Mutating a minibinder against MntR

The target is the transcriptional regulator MntR from the Bacteroidota/Chlorobiota group.

Target sequence: MLSQAVEDYLKAIYKLHDGAPVSTTDLARTLDVSSASVTNMVKKLAQNGFLVHESYRGVSLTSAGEKIALEIIRHHRLLETYLREIMGYDWEQMHDEAERLEHHISEEFEAKLDEMLGFPTVDPHGDPIPARDGTISDLGGAPISTFDKGALIRILRVPDEDPMLLHQLEDHALLPGSEVRLLGDSTDETELLVQIVDQQVSITKETAGKIFGELISPPAIK

Starting binder: SEREKELDKKAKKFQKKLAGIYDFFRDARDEIIDTLDEAEQMVKDSADKDQEALEKIEDLKFQIYHASLIIFLGLGEIFLAFKRLLKRLA

Co-folded model of the target and the binder:
């Protein structure tokens, strides 16, 4: 049985990993703990075979560490899906409650939760829910900023790191499953104009680069 | 249809009531957890650092969160059963 602290560290390392070892500075900042605490925990986790410490570069998960991290991420994303769909929670509420509960889920409870939700493959952000065997799908798609003017796009994923952004997207119905038509760039080309239902919405190019979608229909010919 | 709109409105109202029940329990749970966190800090600040007390506090926090999960599942089952009934009536 692993402590909550161990599980939080492994989850954080997995989520911070972007093809390179995770720095202990970034880990301390993300977990809001002292550098001394991070150093001690990283040493313990390395000794237990959950990560590899690379001097001056940071840490990377082993297969064993990654399996644990994906199990906690699976619990988190199943809980968020339940809180959103069953309880109608907003973005902060569902994230905060999922964080409180994710460490307390038994295998039996997880199985019941998964079945109750209909075995979901994506969470409310459009992020993939890791499978029970520890695999995680690449759901595809591309940033909506990369499609041609006039294209009809289905939104697949939105960023999950910024509650303020998520509220803004929700206010404009720019959520996973929504269909938008690209109207082109704004006059100064800093924003992308989209049509959703009966409204036109302008979003920054930076934000558009963080929203992933798939093509439904190409621009009309003639 | 008018019937589908009415049933959807009733489902959303029921969902809010169930969420309110969970929220009440969650708020009470969080007050208890805050009290346990204070007790834990008092033990850690003591010269004795009673390890058995720390373990009992952690076990109690686990049990309280487990109770949240039981309520969580029960409310979800009730809501889904209600939605199945409404689908049958539509």
């Amino acid at each position: 049985m692993l402590s909550q602290a161990v599980e939080d560290y492994l989850k954080a390392i997995y989520k911070l990993h972007d093809g390179a070892p995770v720095s202990t500075t970034d880990l301390a900042r993300t977990l809001d703990v002292s550098s001394a605490s991070v150093t001690n925990m990283v040493k313990k986790l390395a000794q237990n075979g959950f990560l590899v410490h690379e001097s001056y570069r940071g840490v990377s998960l082993t297969s064993a560490g990654e399996k644990i991290a994906l199990e906690i991420i699976r619990h988190h994303r199943l809980l968020e899906t339940y809180l959103r769909e069953i309880m109608g929670y907003d973005w902060e509420q569902m994230h905060d409650e999922a964080e409180r509960l994710e460490h307390h889920i038994s295998e039996e409870f997880e199985a019941k939760l998964d079945e109750m939700l209909g075995f979901p493959t994506v969470d409310p952000h459009g992020d993939p829910i890791p499978a029970r065997d520890g695999t995680i799908s690449d759901l595809g798609g591309a940033p909506i900023s990369t499609f041609d003017k006039g294209a009809l796009i289905r939104i697949l994923r939105v960023p999950d790191e910024d509650p303020m952004l998520l509220h803004q997207l929700e206010d404009h119905a720019l959520l996973p499953g929504s269909e938008v038509r690209l109207l082109g760039d704004s006059t100064d080309e800093t924003e992308l104009l989209v049509q959703i239902v009966d409204q036109q919405v302008s979003i920054t190019k930076e934000t558009a680069g963080k929203i992933f979608g798939e093509l439904i229909s190409p621009p009309a010919i003639k | 249809s008018e019937r589908e709109k009415e049933l959807d409105k009733k489902a959303k109202k029921f969902q809010k009531k169930l969420a309110g029940i969970y929220d009440f329990f969650r708020d009470a749970r969080d007050e208890i957890i805050d009290t346990l966190d204070e007790a834990e800090q008092m033990v850690k600040d003591s010269a004795d650092k009673d390890q058995e007390a720390l373990e009992k506090i952690e076990d109690l926090k686990f049990q309280i969160y487990h109770a949240s999960l039981i309520i969580f599942l029960g409310l979800g089952e009730i809501f889904l059963a209600f939605k199945r009934l409404l689908k049958r009536l539509a």

All structures and binding changes here are computed predictions, not laboratory measurements.

1. Problem: With the starting binder as the template, what follows from Q to V at position 15 and G to R at position 76? Solution: Predicted binding is greatly reduced. Binder Q15 hydrogen-bonds to the backbone of target E85 and I86, and the G76 backbone to target Y82. Valine lacks a polar side chain and arginine may crowd the interface, but the mutant cannot be placed reliably, so neither explanation is certain.

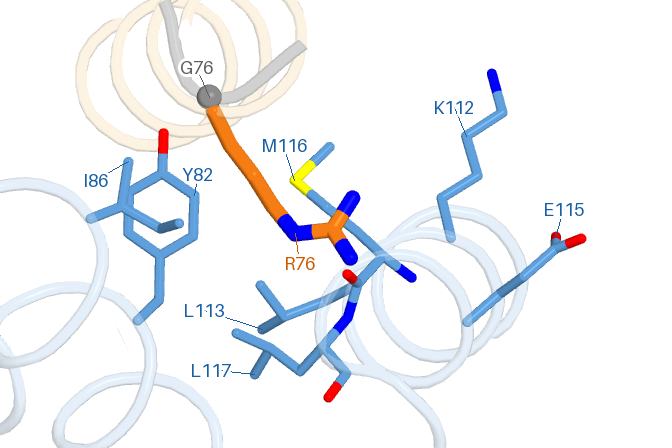
G to R at position 76, overlaid on the template's pose near target Y82, I86 and M116, with the old residue gray, the new orange and the target blue. Throughout, dashed lines are the polar contacts of just the one model drawn; the text counts only contacts that most of the models share.

2. Problem: What about Q to I at position 15 with E to S at position 58? Solution: Predicted binding is reduced. Binder I15 only grazes target I86, while position 58 has little contact to lose. The missing Q15 hydrogen bonds are the likelier cause, though neither mutation is tested alone.

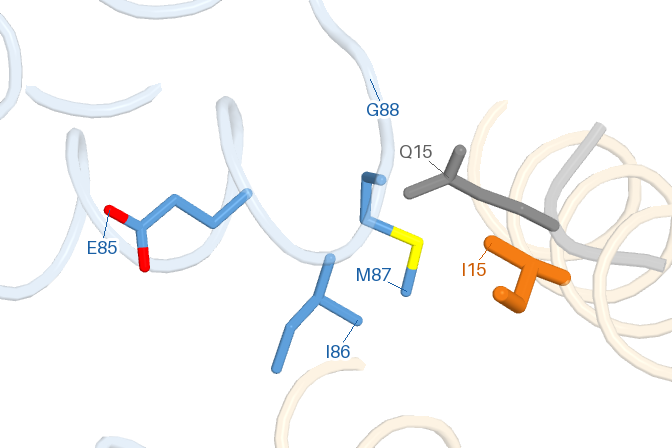
Q to I at position 15, beside target E85, I86 and M87.

3. Problem: How does H to Q at position 66, in the binder's second helix, fare? Solution: Predicted binding is improved, and this mutant becomes the template. Histidine has no stable partner, whereas glutamine's flexible amide hydrogen-bonds to the backbone of target H104, which may help in this setting.

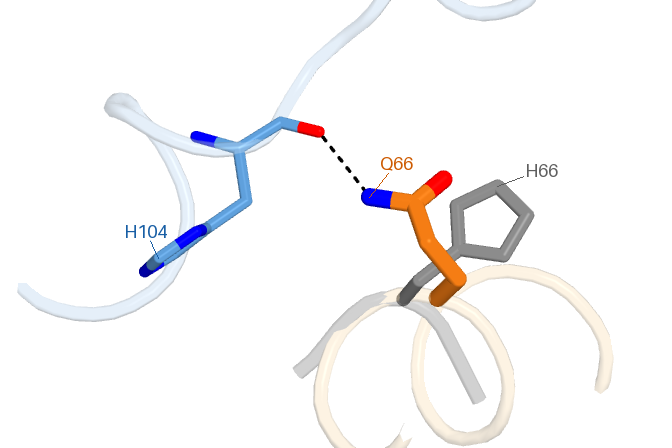
H to Q at position 66, beside target H104.

4. Problem: What does L to Q at position 60, in the same helix, do? Solution: It improves predicted binding and joins the template. Neither residue touches the target consistently, so the contacts do not explain the gain.

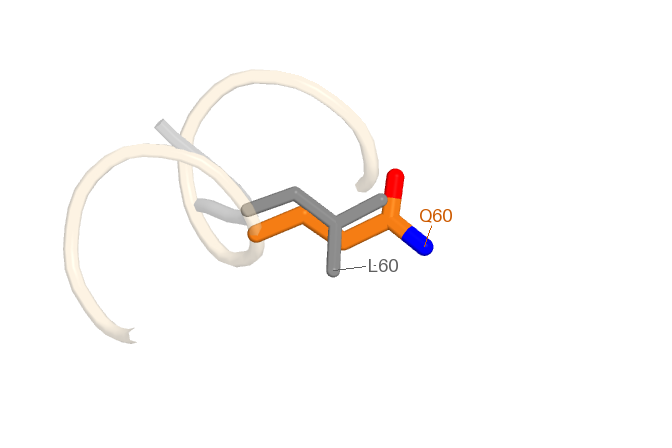
L to Q at position 60, with no target residue near enough to show.

5. Problem: What comes of A to S at position 19 and R to E at position 29, both in the first helix? Solution: Predicted binding is sharply reduced. Binder S19 keeps the contact with target M87 and adds Y89. Position 29 trades a salt bridge with target E97 for one with R100. Although this relieves a like-charge pairing, the E97 bridge may be worth more.

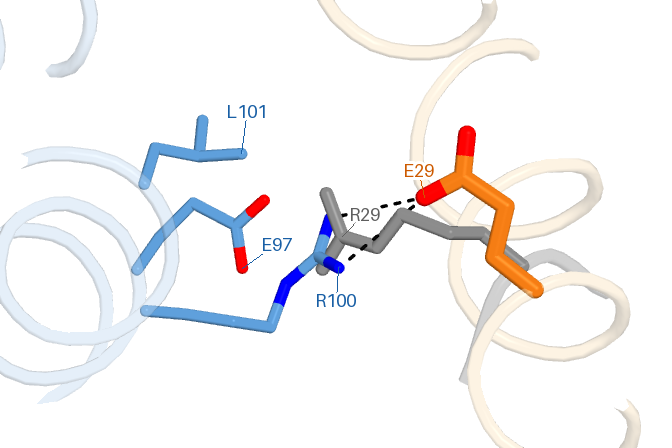
R to E at position 29, near target E97 and R100.

6. Problem: What happens with S to F at position 68 and F to L at position 72? Solution: Predicted binding is improved, and the template takes both. Unlike serine, binder F68 rests against target L101. The smaller L72 keeps target Y82 and F109 but releases L79, L83 and L101, while binder Y22 gains target Y82 and L83. Relocating the ring may suit this hydrophobic patch, though neither mutation can be credited alone.

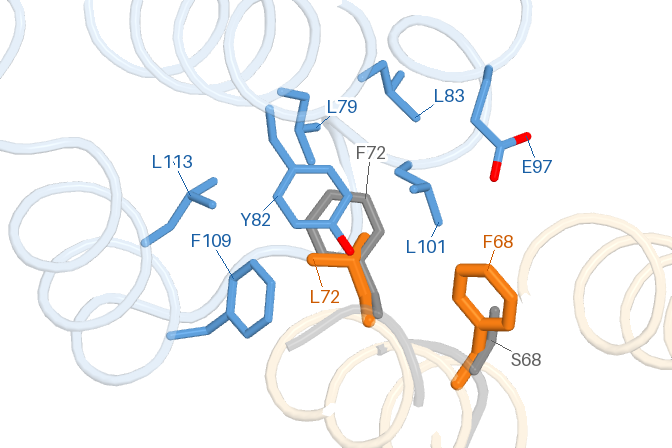
S to F at position 68 and F to L at position 72, among target Y82, L101 and F109.

7. Problem: How do D to K at position 23 and L to M at position 69 compare with the template? Solution: Predicted binding is essentially unchanged, so the template stays. Binder K23 loses aspartate's hydrogen bond to target Y89, which seems dispensable. M69, still hydrophobic, keeps target F109 and exchanges H104 and I105 for L101.

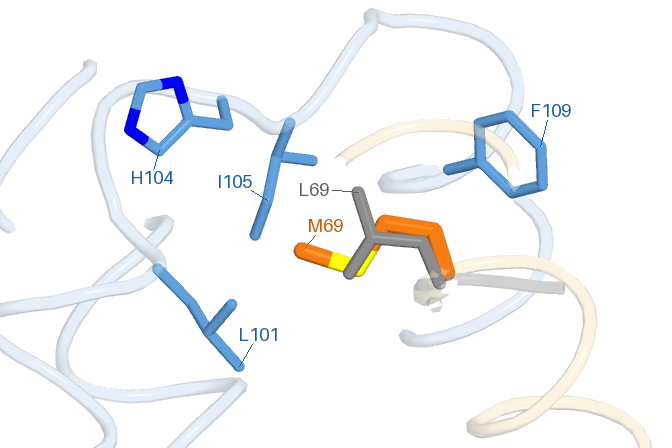
L to M at position 69, near target L101, H104, I105 and F109.

8. Problem: What about Y to H at position 22 with Y to E at position 65? Solution: The pair greatly reduces predicted binding. Binder H22 keeps target M87 and Y89, hydrogen-bonding to the latter, but loses Y82, L83 and the bond to E97. E65 gives up target L101 and forms a salt bridge with R100. The new polar contacts apparently cannot replace the tyrosines' packing, though each mutation's share is unknown.

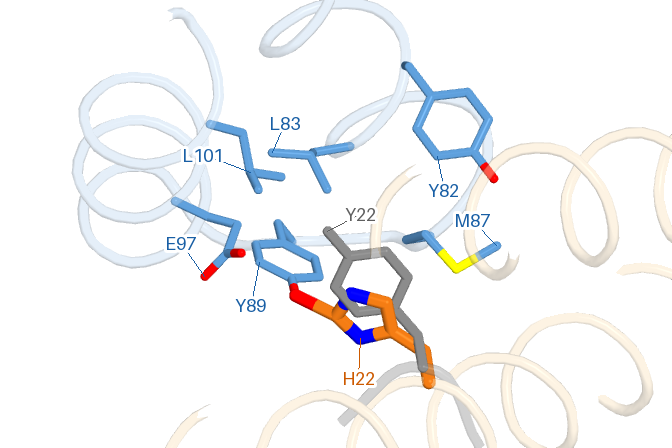
Y to H at position 22, among target Y82, M87, Y89 and E97.

9. Problem: What follows from Q to M at position 66 and L to A at position 69? Solution: Predicted binding is about the same. Binder M66 lacks the hydrogen bond to target H104, and the short A69 retains only target F109. The template evidently tolerates losing these contacts around target H104.

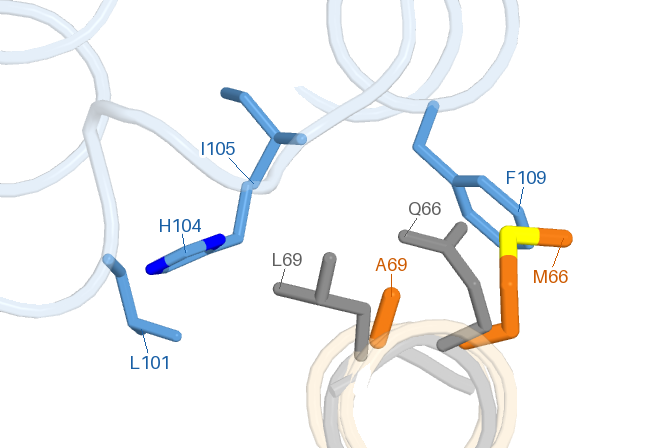
Q to M at position 66 and L to A at position 69, near target H104 and F109.

10. Problem: How does F to W at position 79 fare? Solution: It leaves predicted binding unchanged. Both rings lie against target I86, and the larger finds no additional partner.

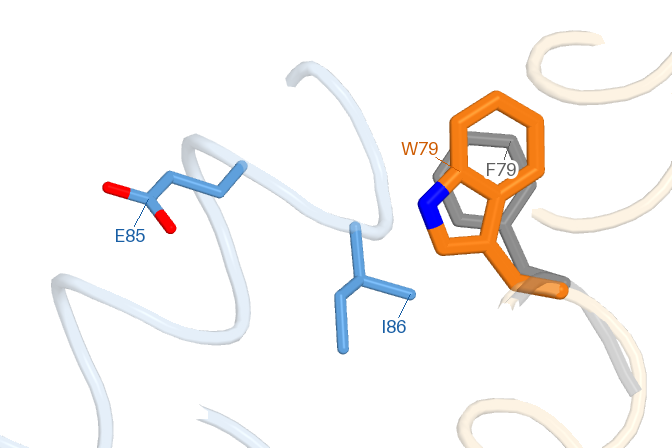
F to W at position 79, beside target E85 and I86.

11. Problem: What do Q to H at position 66 and E to M at position 77 do? Solution: Predicted binding is unchanged. The hydrogen bond to target H104 disappears, and binder M77 only brushes target M116, where glutamate packs. Glutamine's earlier advantage may depend on its surroundings, or the second mutation may offset its loss.

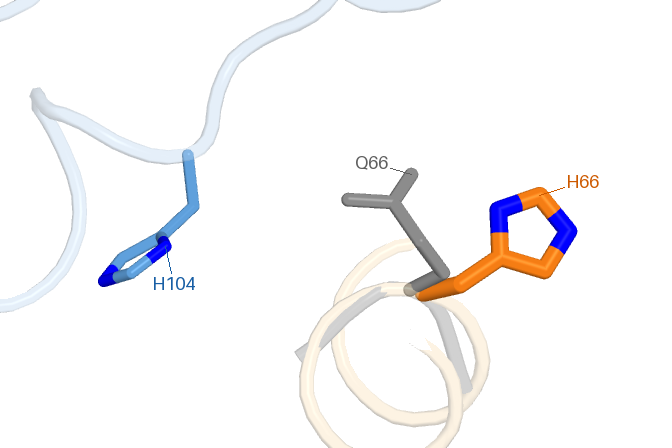
Q to H at position 66, beside target H104.

12. Problem: What happens with A to S at position 19 and F to T at position 62? Solution: Predicted binding holds steady. Binder S19 meets target M87 as alanine does, and neither residue at position 62 makes lasting contact.

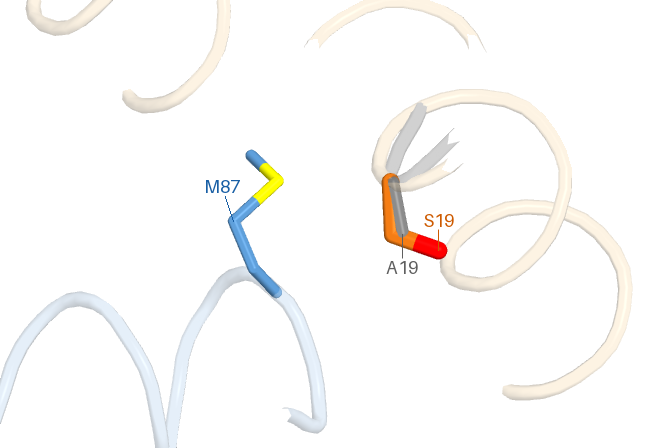
A to S at position 19, beside target M87.

13. Problem: And A to S at position 19 alone? Solution: Again predicted binding is unchanged, with the target M87 contact preserved. This points to the charge reversal at binder position 29 as the problem in mutant 5, although the template has since changed.

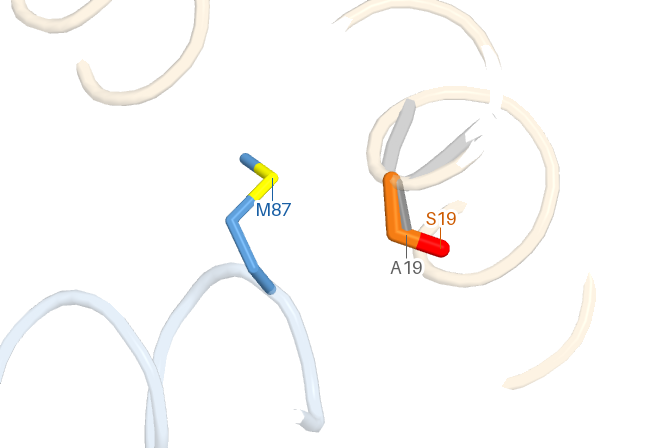
A to S at position 19, with target M87.

14. Problem: What comes of F to L at position 79? Solution: Predicted binding stays level. Leucine still reaches target I86, suggesting that a ring is unnecessary here. Binder Q15 loses its contact with target M87 at no evident cost.

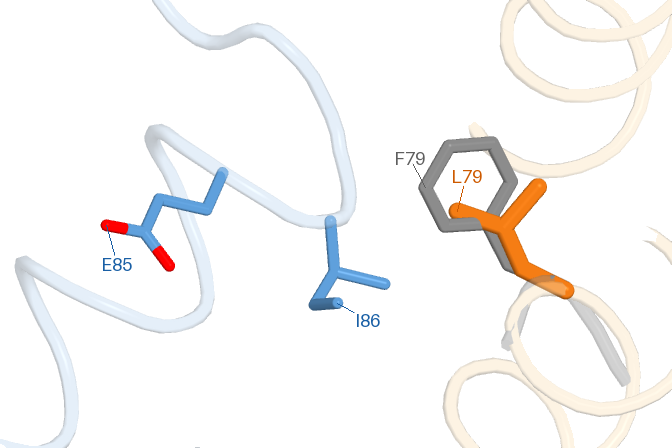
F to L at position 79, beside target E85 and I86.

15. Problem: What does L to I at position 69 do? Solution: Predicted binding is unchanged. Both isomers touch target H104, I105 and F109. New contacts from binder I70 to target F109 and binder L73 to target L113 bring no clear benefit.

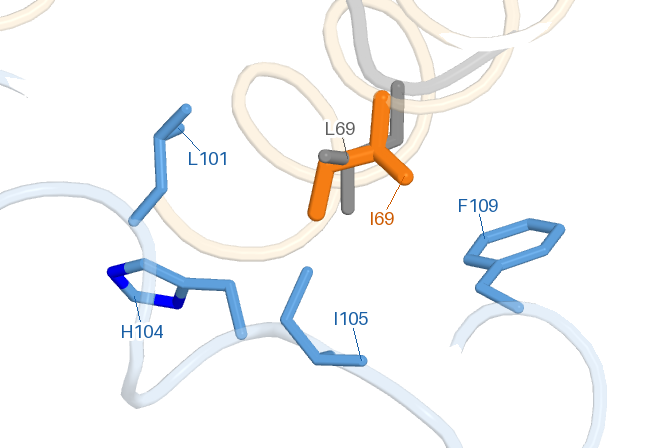
L to I at position 69, near target H104, I105 and F109.

16. Problem: What if L to I at position 69 accompanies L to F at position 80? Solution: Together they leave predicted binding unchanged. Binder I69 keeps leucine's partners, and F80 covers target I86 and M116 as L80 does, so either hydrophobic shape seems adequate.

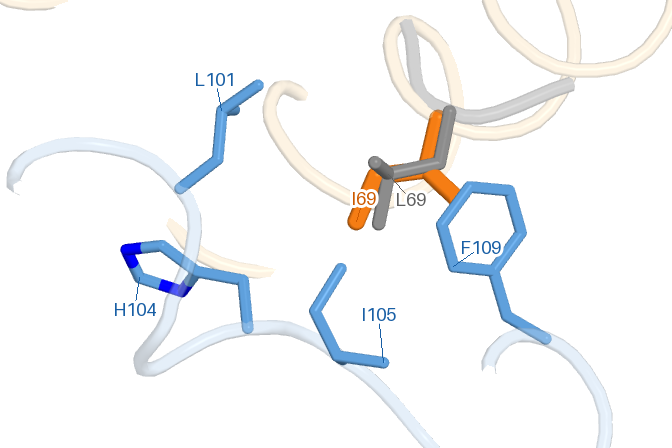
L to I at position 69, with target L101, H104, I105 and F109.

17. Problem: How do A to K at position 19 and E to Y at position 77 fare? Solution: Predicted binding is about the same. Binder position 19 shifts from target M87 to Y89, and Y77 lies against target M116 as glutamate does. Both sites seem to accept varied chemistry.

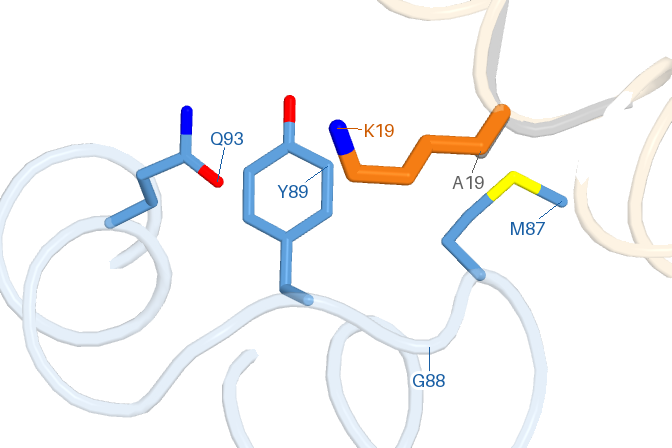
A to K at position 19, near target M87 and Y89.

The best design is mutant 6, with predicted binding greatly improved over the start. It carries L to Q at position 60, H to Q at position 66, S to F at position 68 and F to L at position 72.

Final binder: SEREKELDKKAKKFQKKLAGIYDFFRDARDEIIDTLDEAEQMVKDSADKDQEALEKIEDQKFQIYQAFLIILLGLGEIFLAFKRLLKRLA

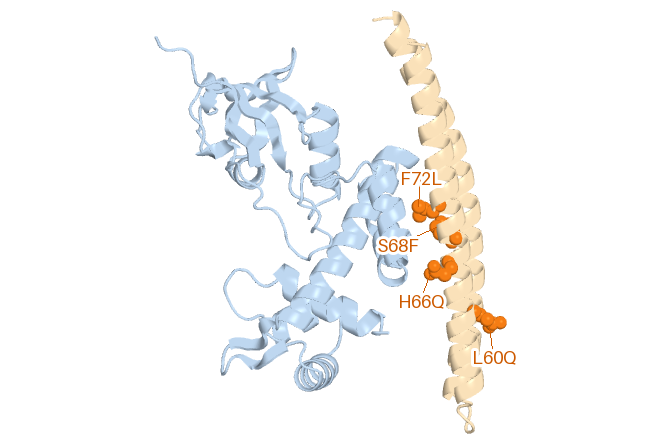
The final complex, with the target pale blue, the binder pale orange and side chains that differ from the start as orange spheres.

The predictions favor a binder that covers MntR's hydrophobic surface around Y82, I86, M87, L101 and F109 and meets the polar groups beside it. On the binder's first helix, that means an amide at 15 for the backbone of target E85 and I86, tyrosine at 22 for broad packing and a hydrogen bond to target E97, and arginine at 29 for that same acid. On the second helix, they favor Y65 and F68 against target L101, with leucine at 72 against target Y82 and F109. Glutamine is favored at 60, for unclear reasons, and less consistently at 66.

Binder positions 69, 79 and 80 accept the hydrophobic alternatives tried, and 19, 23, 62 and 77 also appear tolerant. The changes to avoid, each inferred from paired mutations, are branched hydrophobic residues at 15, histidine at 22, glutamate at 29 or 65, and arginine in place of G76.